Q: The target is a dienelactone hydrolase family protein from Trinickia mobilis: PDLDAGVAWYGHPPLEYLDPAKIKAPIQAHWATQDAFFALEKVDELESKLKTGGVDVEFHRYLAHHAFANETAVGPDRITRTQFDPVWAQLAWDRTLTFFGRTLWQRS
The starting design is a 79-residue minibinder: QRRDRWVSVSISNPSPRRETALAAFMRALERGRPIEVRVRAKDGVATFTVNTRGMDESHLRVLRALLRGATPEEIAALQ

Structure prediction before any mutation:
């Protein structure tokens, strides 16, 4: 279906289908600066491409690892690919809820 | 609010707890009007697409509680 809003968490859709001209919905996203899978340089490039295409984007970057909102990403040893961060997870979910409030209620 | 309004949340490596919370949200809000949810999982990414047609502040309050980890009892109390 056509989207009225979208939120992405430390991952993005396949690049071959990214067409900014077809994205009419506001997009929020939450990125981890220490993410080994989605480098900040690529995130910066994605943000620029979407803005140049006229998309309303709201990107947030957190000093965290991939999967920082997944409470099962914990362990007795150092995790080099994923790591739960309850502080950043809570902030990112609060921002998601605020974004939902904006997009679910036509308050203006 | 006469047309469908779709909001999508895509999560790489989602926690089972968050998936369960979203499903509980759907069941907790069916009292008035069912909320349509489409779930798609591919290549380690779960995408939850929620039809928000007819959602109001009451639904958003429940969604907030679920996403912050509220128990089923706490959710029931919000209604």
């Amino acid at each position: 279906p056509d989207l009225d809003a979208g939120v992405a968490w430390y991952g993005h859709p396949p690049l071959e289908y990214l067409d900014p001209a077809k994205i009419k919905a506001p997009i929020q996203a939450h990125w981890a600066t220490q993410d080994a899978f989605f480098a900040l340089e690529k995130v910066d490039e994605l943000e620029s491409k979407l803005k140049t295409g006229g998309v309303d984007v709201e990107f947030h970057r957190y000093l965290a690892h991939h999967a920082f909102a997944n409470e099962t990403a914990v362990g007795p040893d150092r995790i080099t690919r994923t790591q739960f961060d309850p502080v950043w997870a809570q902030l990112a979910w609060d921002r998601t809820l605020t974004f939902f409030g904006r997009t679910l209620w036509q308050r203006s | 609010q006469r047309r469908d309004r779709w909001v999508s949340v895509s999560i790489s490596n989602p926690s089972p707890r968050r998936e369960t919370a979203l499903a509980a949200f759907m069941r907790a809000l069916e009292r008035g009007r069912p909320i349509e949810v489409r779930v798609r999982a591919k290549d380690g990414v779960a995408t939850f697409t929620v039809n928000t047609r007819g959602m109001d502040e009451s639904h958003l309050r429940v969604l907030r509680a679920l996403l912050r980890g509220a128990t089923p009892e706490e959710i029931a109390a919000l209604q």
Which site is in question?

A: The target's N-terminal stretch, including strand Ala5 to Trp9, nearby loops, and the helix bearing Trp93 and Phe100. Every structure and outcome here is computed, not measured. The starting design has no reliable placement on the target.

Q: If the binder gets tyrosine in place of Ile11, tryptophan for Arg38, leucine for Asp56 and lysine for Glu57, what would you anticipate?

A: A predicted decline. This variant also lacks a reliable placement, so no contacts explain why.

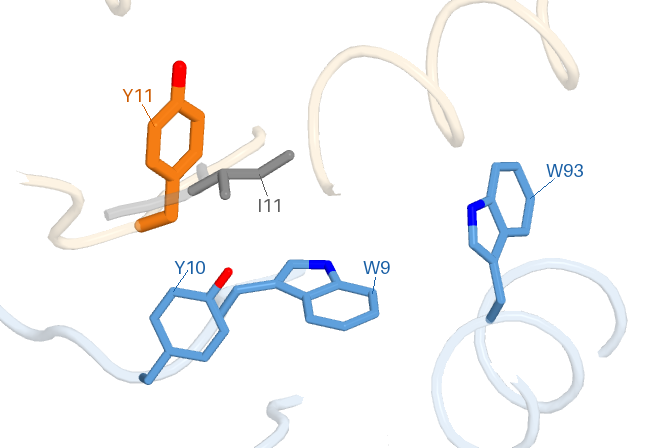
Tyrosine replacing binder Ile11 near target Trp9, Tyr10 and Trp93, with the old side chain gray, the new orange and target residues blue. Here and below, any dashes link polar atoms that lie close in one sampled model; only those that persist from model to model count as bonds in the text.

Q: How do glutamate in place of loop residue Asp4 and threonine for strand residue Ser10 change binding?

A: They erode predicted binding. The placement stays unresolved, and the starting design remains the current lead.

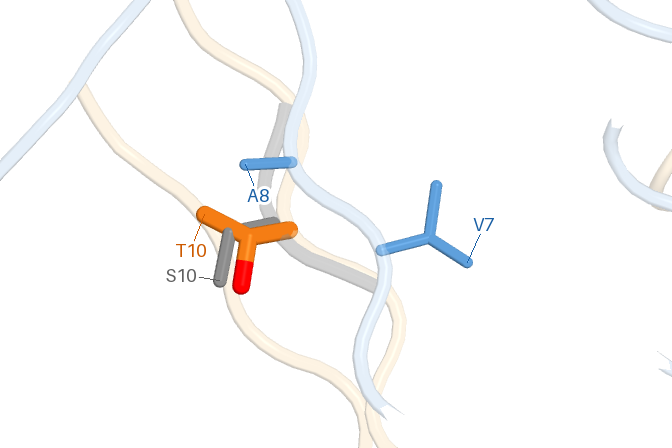
Threonine replacing binder Ser10, near target Val7 and Ala8.

Q: Consider aspartate in place of both Ser15, in a loop, and Arg17, in the first helix. Is binding raised, lowered or preserved?

A: Raised greatly in the prediction, making this the current lead. The binder now settles with its first strand paired to the target's. Neither aspartate holds a steady contact, so the effect may be indirect, perhaps through charge or local folding.

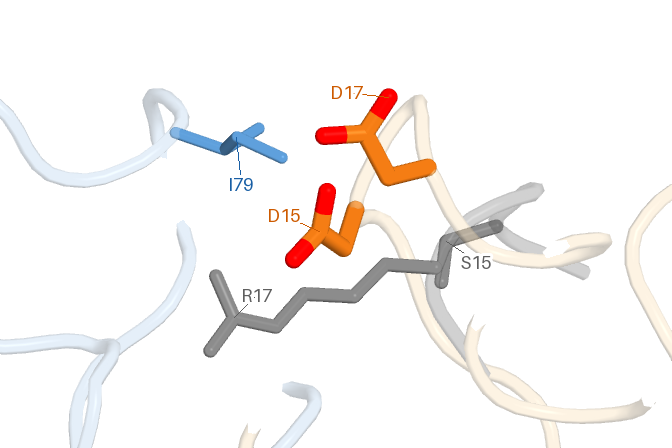
Aspartates replacing binder Ser15 and Arg17, with target Ile79 and the old binder overlaid on the new pose.

Q: Binder Trp6 and Ser8 pair with the target's backbone and both touch its Leu3; Trp6 also reaches its Pro1. What would you expect from tyrosine and leucine in their respective places?

A: A large predicted decline, with no dependable placement left. Either substitution could disturb the strand pairing.

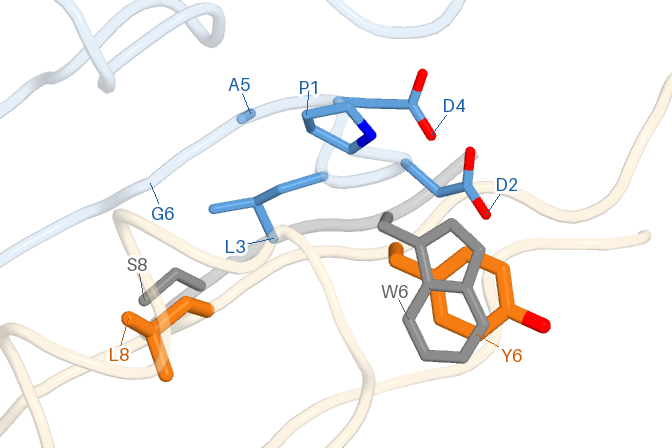
Tyrosine and leucine replacing binder Trp6 and Ser8, beside target Pro1 through Gly6.

Q: Binder Ser10 pairs with target Val7 and Trp9 and touches Ala8, while Arg31 has no lasting contact. What do threonine in place of Ser10 and lysine for Arg31 do?

A: They boost predicted binding, and both carry forward. The contacts are unchanged. Threonine generally suits strands, but it also appeared in an earlier losing variant, so its share is uncertain.

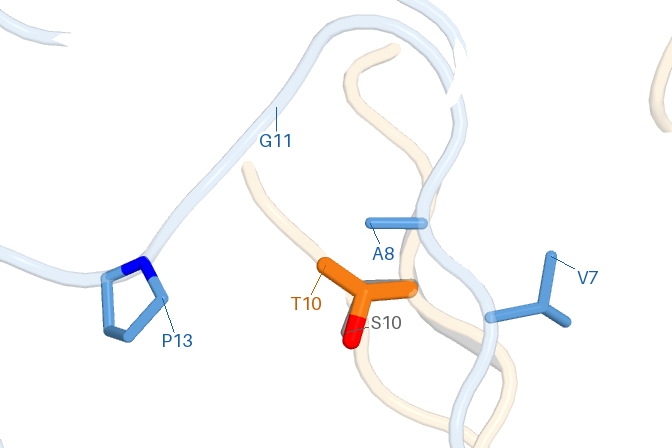
Threonine replacing binder Ser10, near target Val7, Ala8, Gly11 and Pro13.

Q: Consider tyrosine in place of Val9, which rests on target Val7, and phenylalanine for Lys42, which hydrogen-bonds to target Tyr17. Which way does binding go?

A: Sharply down in the model, and the placement becomes unreliable. Tyrosine may crowd the paired strands, and phenylalanine cannot make lysine's hydrogen bond.

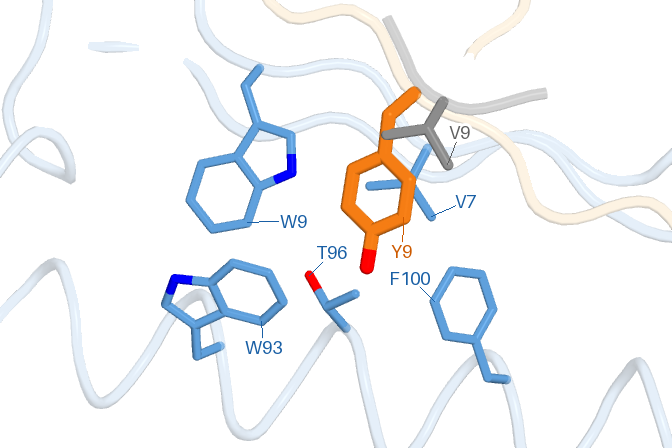
Tyrosine replacing binder Val9, near target Val7, Trp9, Trp93 and Phe100.

Q: Binder Arg38 touches target Pro1; Arg64, in the second helix, hydrogen-bonds to target Gln90 and lies against Trp93. What would you anticipate from alanine in place of Arg38 and glutamine for Arg64?

A: A predicted decline. Alanine loses Pro1, while glutamine keeps Trp93 but loses the hydrogen bond. Both side chains may be too short.

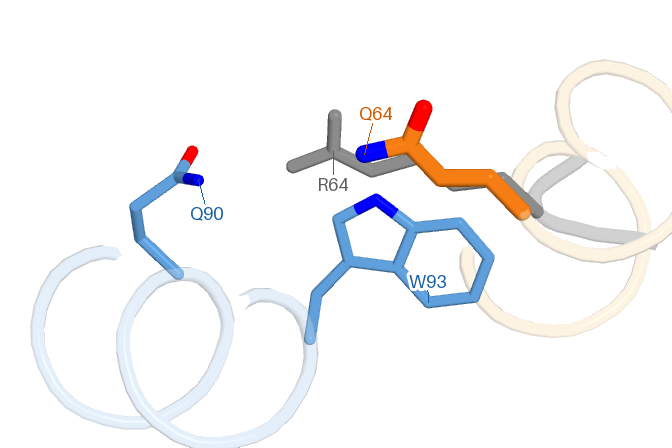
Glutamine replacing binder Arg64, near target Gln90 and Trp93.

Q: Binder Pro14 touches target His66 and Ile79; Arg68 forms a salt bridge and backbone hydrogen bond with target Glu71. How do lysine in place of Pro14 and aspartate for Arg68 affect binding?

A: They severely erode predicted binding, leaving no trustworthy placement. Aspartate would face a like charge in Glu71, though the lysine may also contribute.

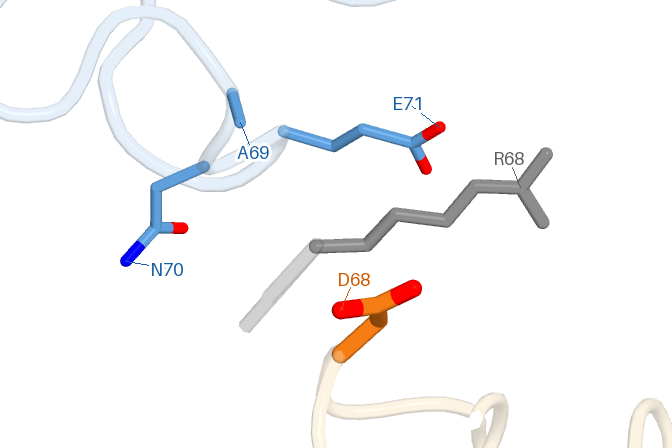
Aspartate replacing binder Arg68, overlaid on the earlier pose near target Ala69, Asn70 and Glu71.

Q: Consider isoleucine in place of that same Pro14, with isoleucine for Met26, aspartate for Glu36 and leucine for Val62, three positions without steady contacts. Does binding rise, fall or hold?

A: It is predicted to rise, giving a new current lead. Ile14 meets target Phe37 and His66, and Asp36 grazes target Pro1. Binder Asp15, Asp43 and Val45 gain target Ile79, Pro14 and Gly11, respectively, while binder Ser12 and Arg38 lose target Phe38 and Pro1. Hydrophobic packing by Ile14 plausibly helps, but is not isolated.

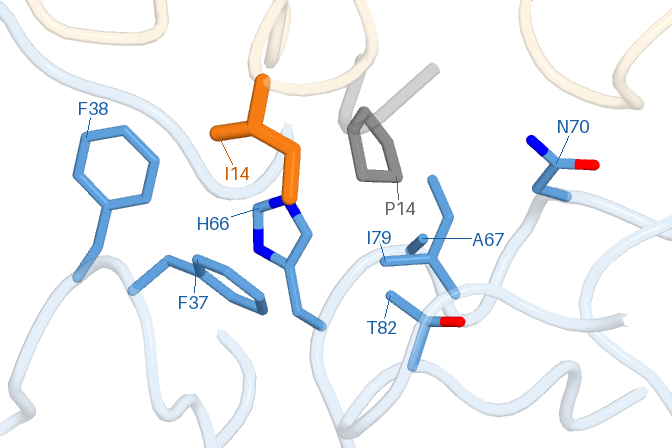
Isoleucine replacing binder Pro14, near target Phe37, Phe38, His66 and Ile79.

Q: What would you expect from proline in place of Thr10, which pairs with target Val7 and Trp9, and isoleucine for Met55, which brushes target Trp105?

A: A large predicted decline, with the placement lost. Proline has no backbone amide hydrogen, so it probably breaks the pairing.

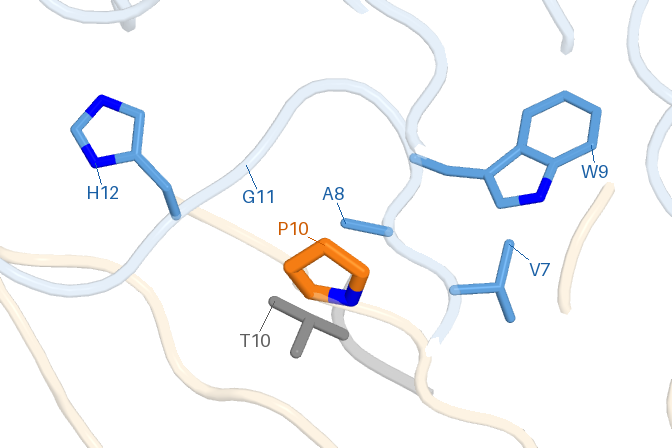
Proline replacing binder Thr10, overlaid on the earlier pose near target Val7, Ala8 and Trp9.

Q: Binder Asp4 only grazes the target's own Asp4, and Glu30 holds no contact. How do glutamate in place of Asp4 and arginine for Glu30 change binding?

A: They erode it in the prediction. Both positions keep their marginal roles, and binder Arg5 even gains a hydrogen bond to target Leu104's backbone. The contacts leave the decline unexplained.

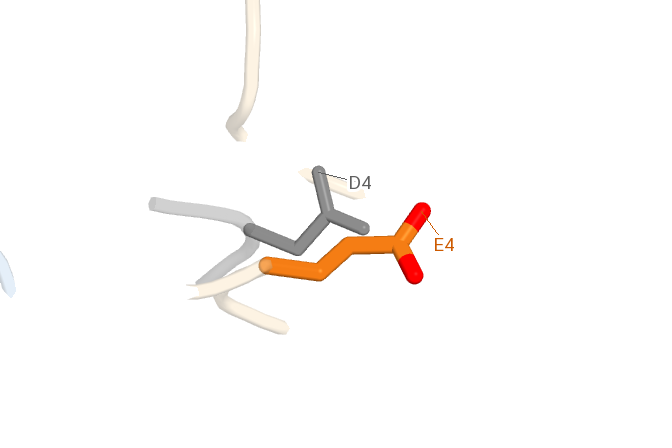
Glutamate replacing binder Asp4, with no target residue near enough to draw.

Q: Consider phenylalanine in place of Ile14, against target Phe37 and His66, and valine for Thr49, against target Leu3. Is binding raised, lowered or preserved?

A: Lowered, the model predicts. Those contacts persist and Phe14 adds target Phe38, but binder Asp43 and Val45 lose target Pro14 and Gly11. The ring may push that neighboring turn away.

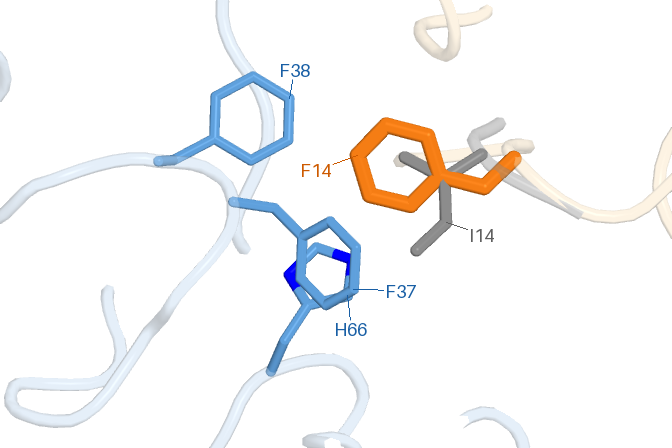
Phenylalanine replacing binder Ile14, near target Phe37, Phe38 and His66.

Q: What would you anticipate from tyrosine in place of the strand-pairing Thr10 and lysine for Asp43, which touches target Pro14?

A: A predicted decline. Tyrosine keeps the pairing and reaches target Gly11, His12 and Pro13, but lysine loses its contact. Binder Ser12 shifts its contacts, and Asp15 and Val45 lose target Ile79 and Gly11. The added bulk may displace neighboring loops.

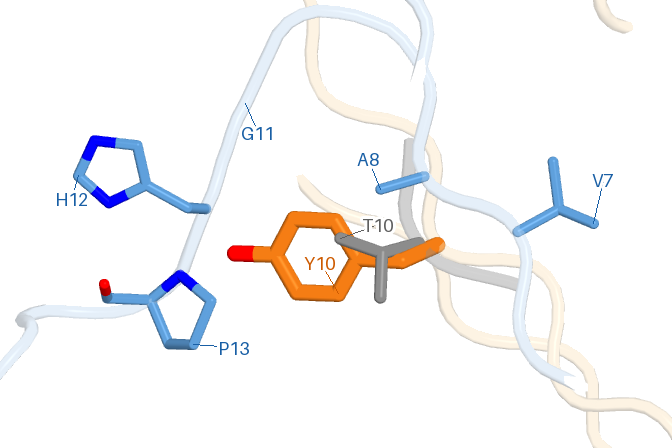
Tyrosine replacing binder Thr10, near target Ala8, Gly11, His12 and Pro13.

Q: In the binder's third strand, Val45 sits against target Gly11, His12 and Phe38, and Thr49 against Leu3. What do isoleucine in place of Val45 and tyrosine for Thr49 do?

A: They erode predicted binding. Tyrosine keeps Leu3, while isoleucine loses Gly11 despite being larger. Valine may fit this loop more snugly, though either substitution could be responsible.

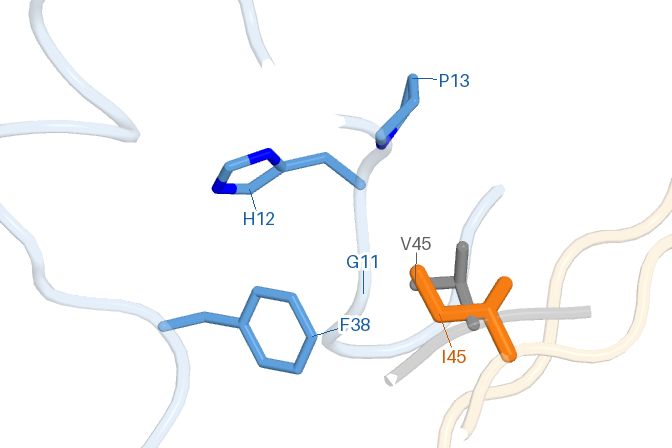
Isoleucine replacing binder Val45, near target Gly11, His12 and Phe38.

Q: Consider asparagine in place of the peripheral Asp4 and valine for Arg68, the partner of target Glu71. Which way does binding go?

A: Far down in the prediction. Asn4 remains peripheral. Valine keeps the backbone bond and packing with Glu71 but has no salt bridge, and binder Leu60 loses target Phe100. A short, branched side chain may anchor this helix poorly.

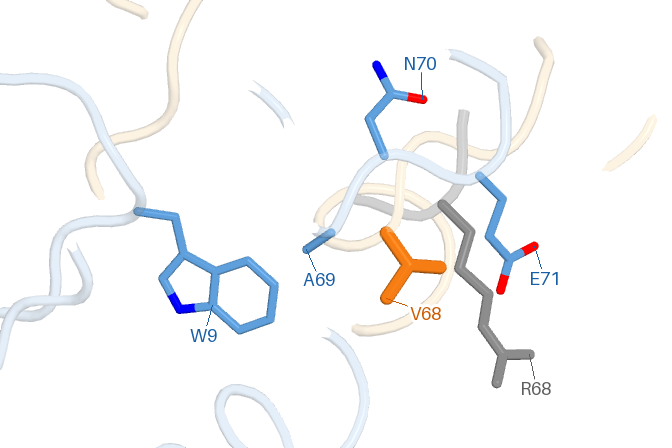
Valine replacing binder Arg68, near target Trp9, Ala69 and Glu71.

Q: What would you expect from tryptophan in place of that salt-bridging Arg68, plus arginine for Glu30, which has no steady contact?

A: A predicted improvement, and this becomes the current lead. Trp68 keeps the backbone bond to target Glu71 and nestles among Ala69, Phe84, Ala89, Gln90 and Trp93. That packing probably outweighs losing the salt bridge and binder Ser12's backbone bond to target Trp9. Arg30 makes no lasting contact, though its contribution cannot be excluded.

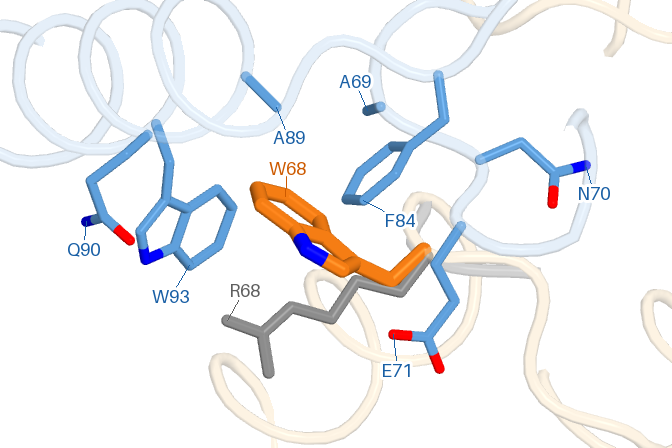
Tryptophan replacing binder Arg68, among target Ala69, Glu71, Phe84, Ala89, Gln90 and Trp93.

Q: Binder Asp15 and Asp43 touch target Ile79 and Pro14, while Asp4 and Gly44 skim target Asp4 and Phe38. How do serine in place of Asp4, isoleucine for Asp15, threonine for Asp43 and alanine for Gly44 affect binding?

A: They severely erode predicted binding. Ile15 merely brushes target Asn70, and the other positions keep their contacts. Binder Pro16 takes over Ile79, and Arg3 gains a salt bridge to target Asp4. Lost negative charge or a strained turn might matter; the contacts do not say.

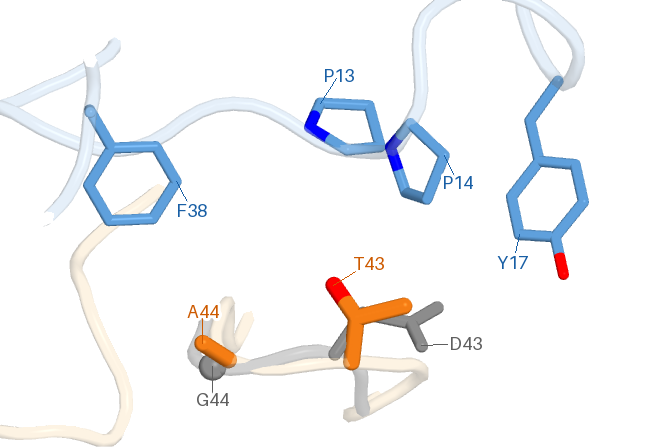
Threonine and alanine replacing binder Asp43 and Gly44, near target Pro14, Tyr17 and Phe38.

Q: Consider leucine in place of Ser8, which pairs with target Ala5 and Val7 and touches Leu3, and alanine for Pro72, which holds no contact. Does binding rise, fall or hold?

A: It falls steeply in the model, although the contacts persist. Both variants with Leu8 fare much worse, hinting at limited room, but neither isolates it.

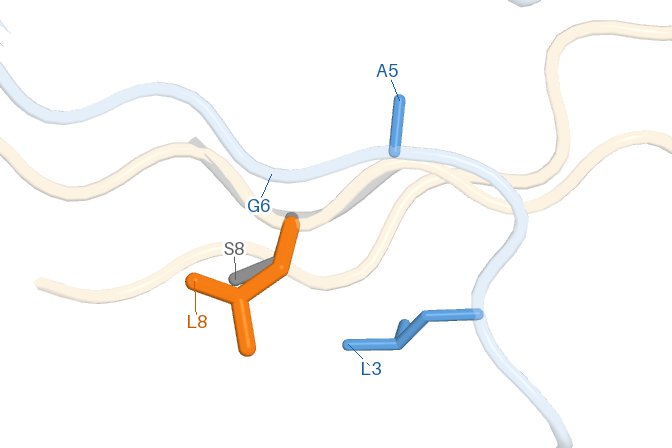
Leucine replacing binder Ser8, near target Leu3, Ala5 and Gly6.

Q: What would you anticipate from aspartate in place of Ile14, against target Phe37 and His66, and methionine for Asp43, against target Pro14?

A: A large predicted decline. Aspartate loses Phe37 and only grazes His66, and methionine holds no contact. A charged group probably suits this aromatic patch poorly.

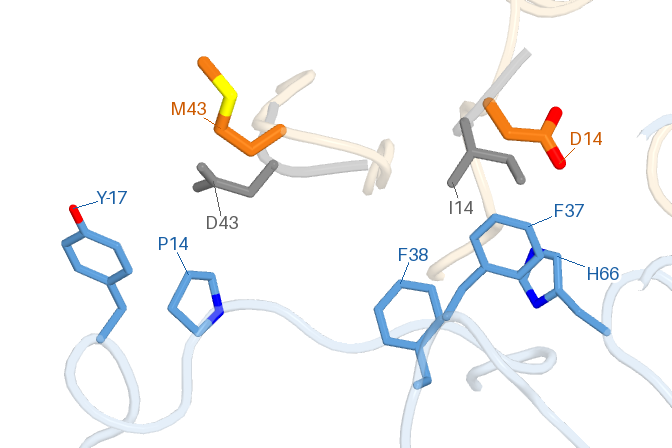
Aspartate and methionine replacing binder Ile14 and Asp43, near target Pro14, Phe37 and His66.

Q: Which design comes out best overall?

A: The variant that introduces Trp68, predicted to bind far better than the start, with a confidently modelled interface. It also carries Thr10, Ile14, Asp15, Asp17, Ile26, Arg30, Lys31, Asp36 and Leu62.
Its sequence is: QRRDRWVSVTISNIDPDRETALAAFIRALRKGRPIDVRVRAKDGVATFTVNTRGMDESHLRLLRALLWGATPEEIAALQ

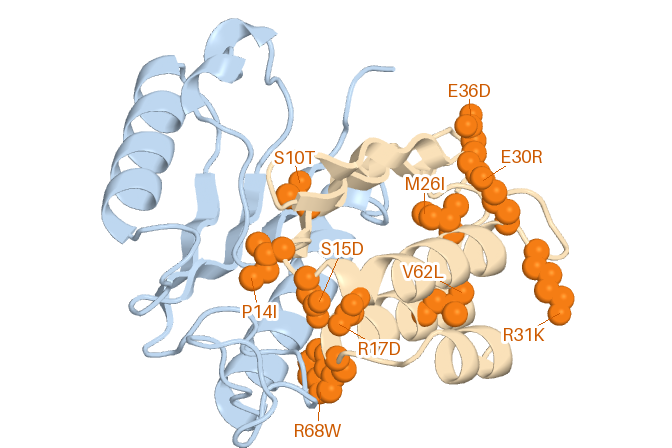
The final complex, with the target pale blue, the binder pale orange and side chains differing from the start as orange spheres.

Q: What does this target want from a binder?

A: The predictions favor a strand that pairs with the target's backbone from Asp4 to Trp9, using binder Trp6, a small Ser8 and Thr10, with Val7 and Val9 supplying compact hydrophobic packing. At the ends, binder Arg5 forms a salt bridge with target Asp4, and Ser12 hydrogen-bonds to target His66.

They also favor a helix laying binder Leu60, Leu63 and Leu67 across the surface around target Trp93 and Phe100, with Arg64 reaching target Gln90 and a large aromatic at 68 packing toward target Phe84. Near target Phe37 and Phe38, moderately sized hydrophobic residues, binder Ile14 and Val45, fare best, alongside Asp15 and Asp43.

The predictions argue against proline or added bulk in the pairing strand, charge at binder position 14, and short or acidic side chains at 68. Every variant replacing binder Asp4 or Asp43 also fares worse. Because substitutions always come in groups, these preferences remain inferences.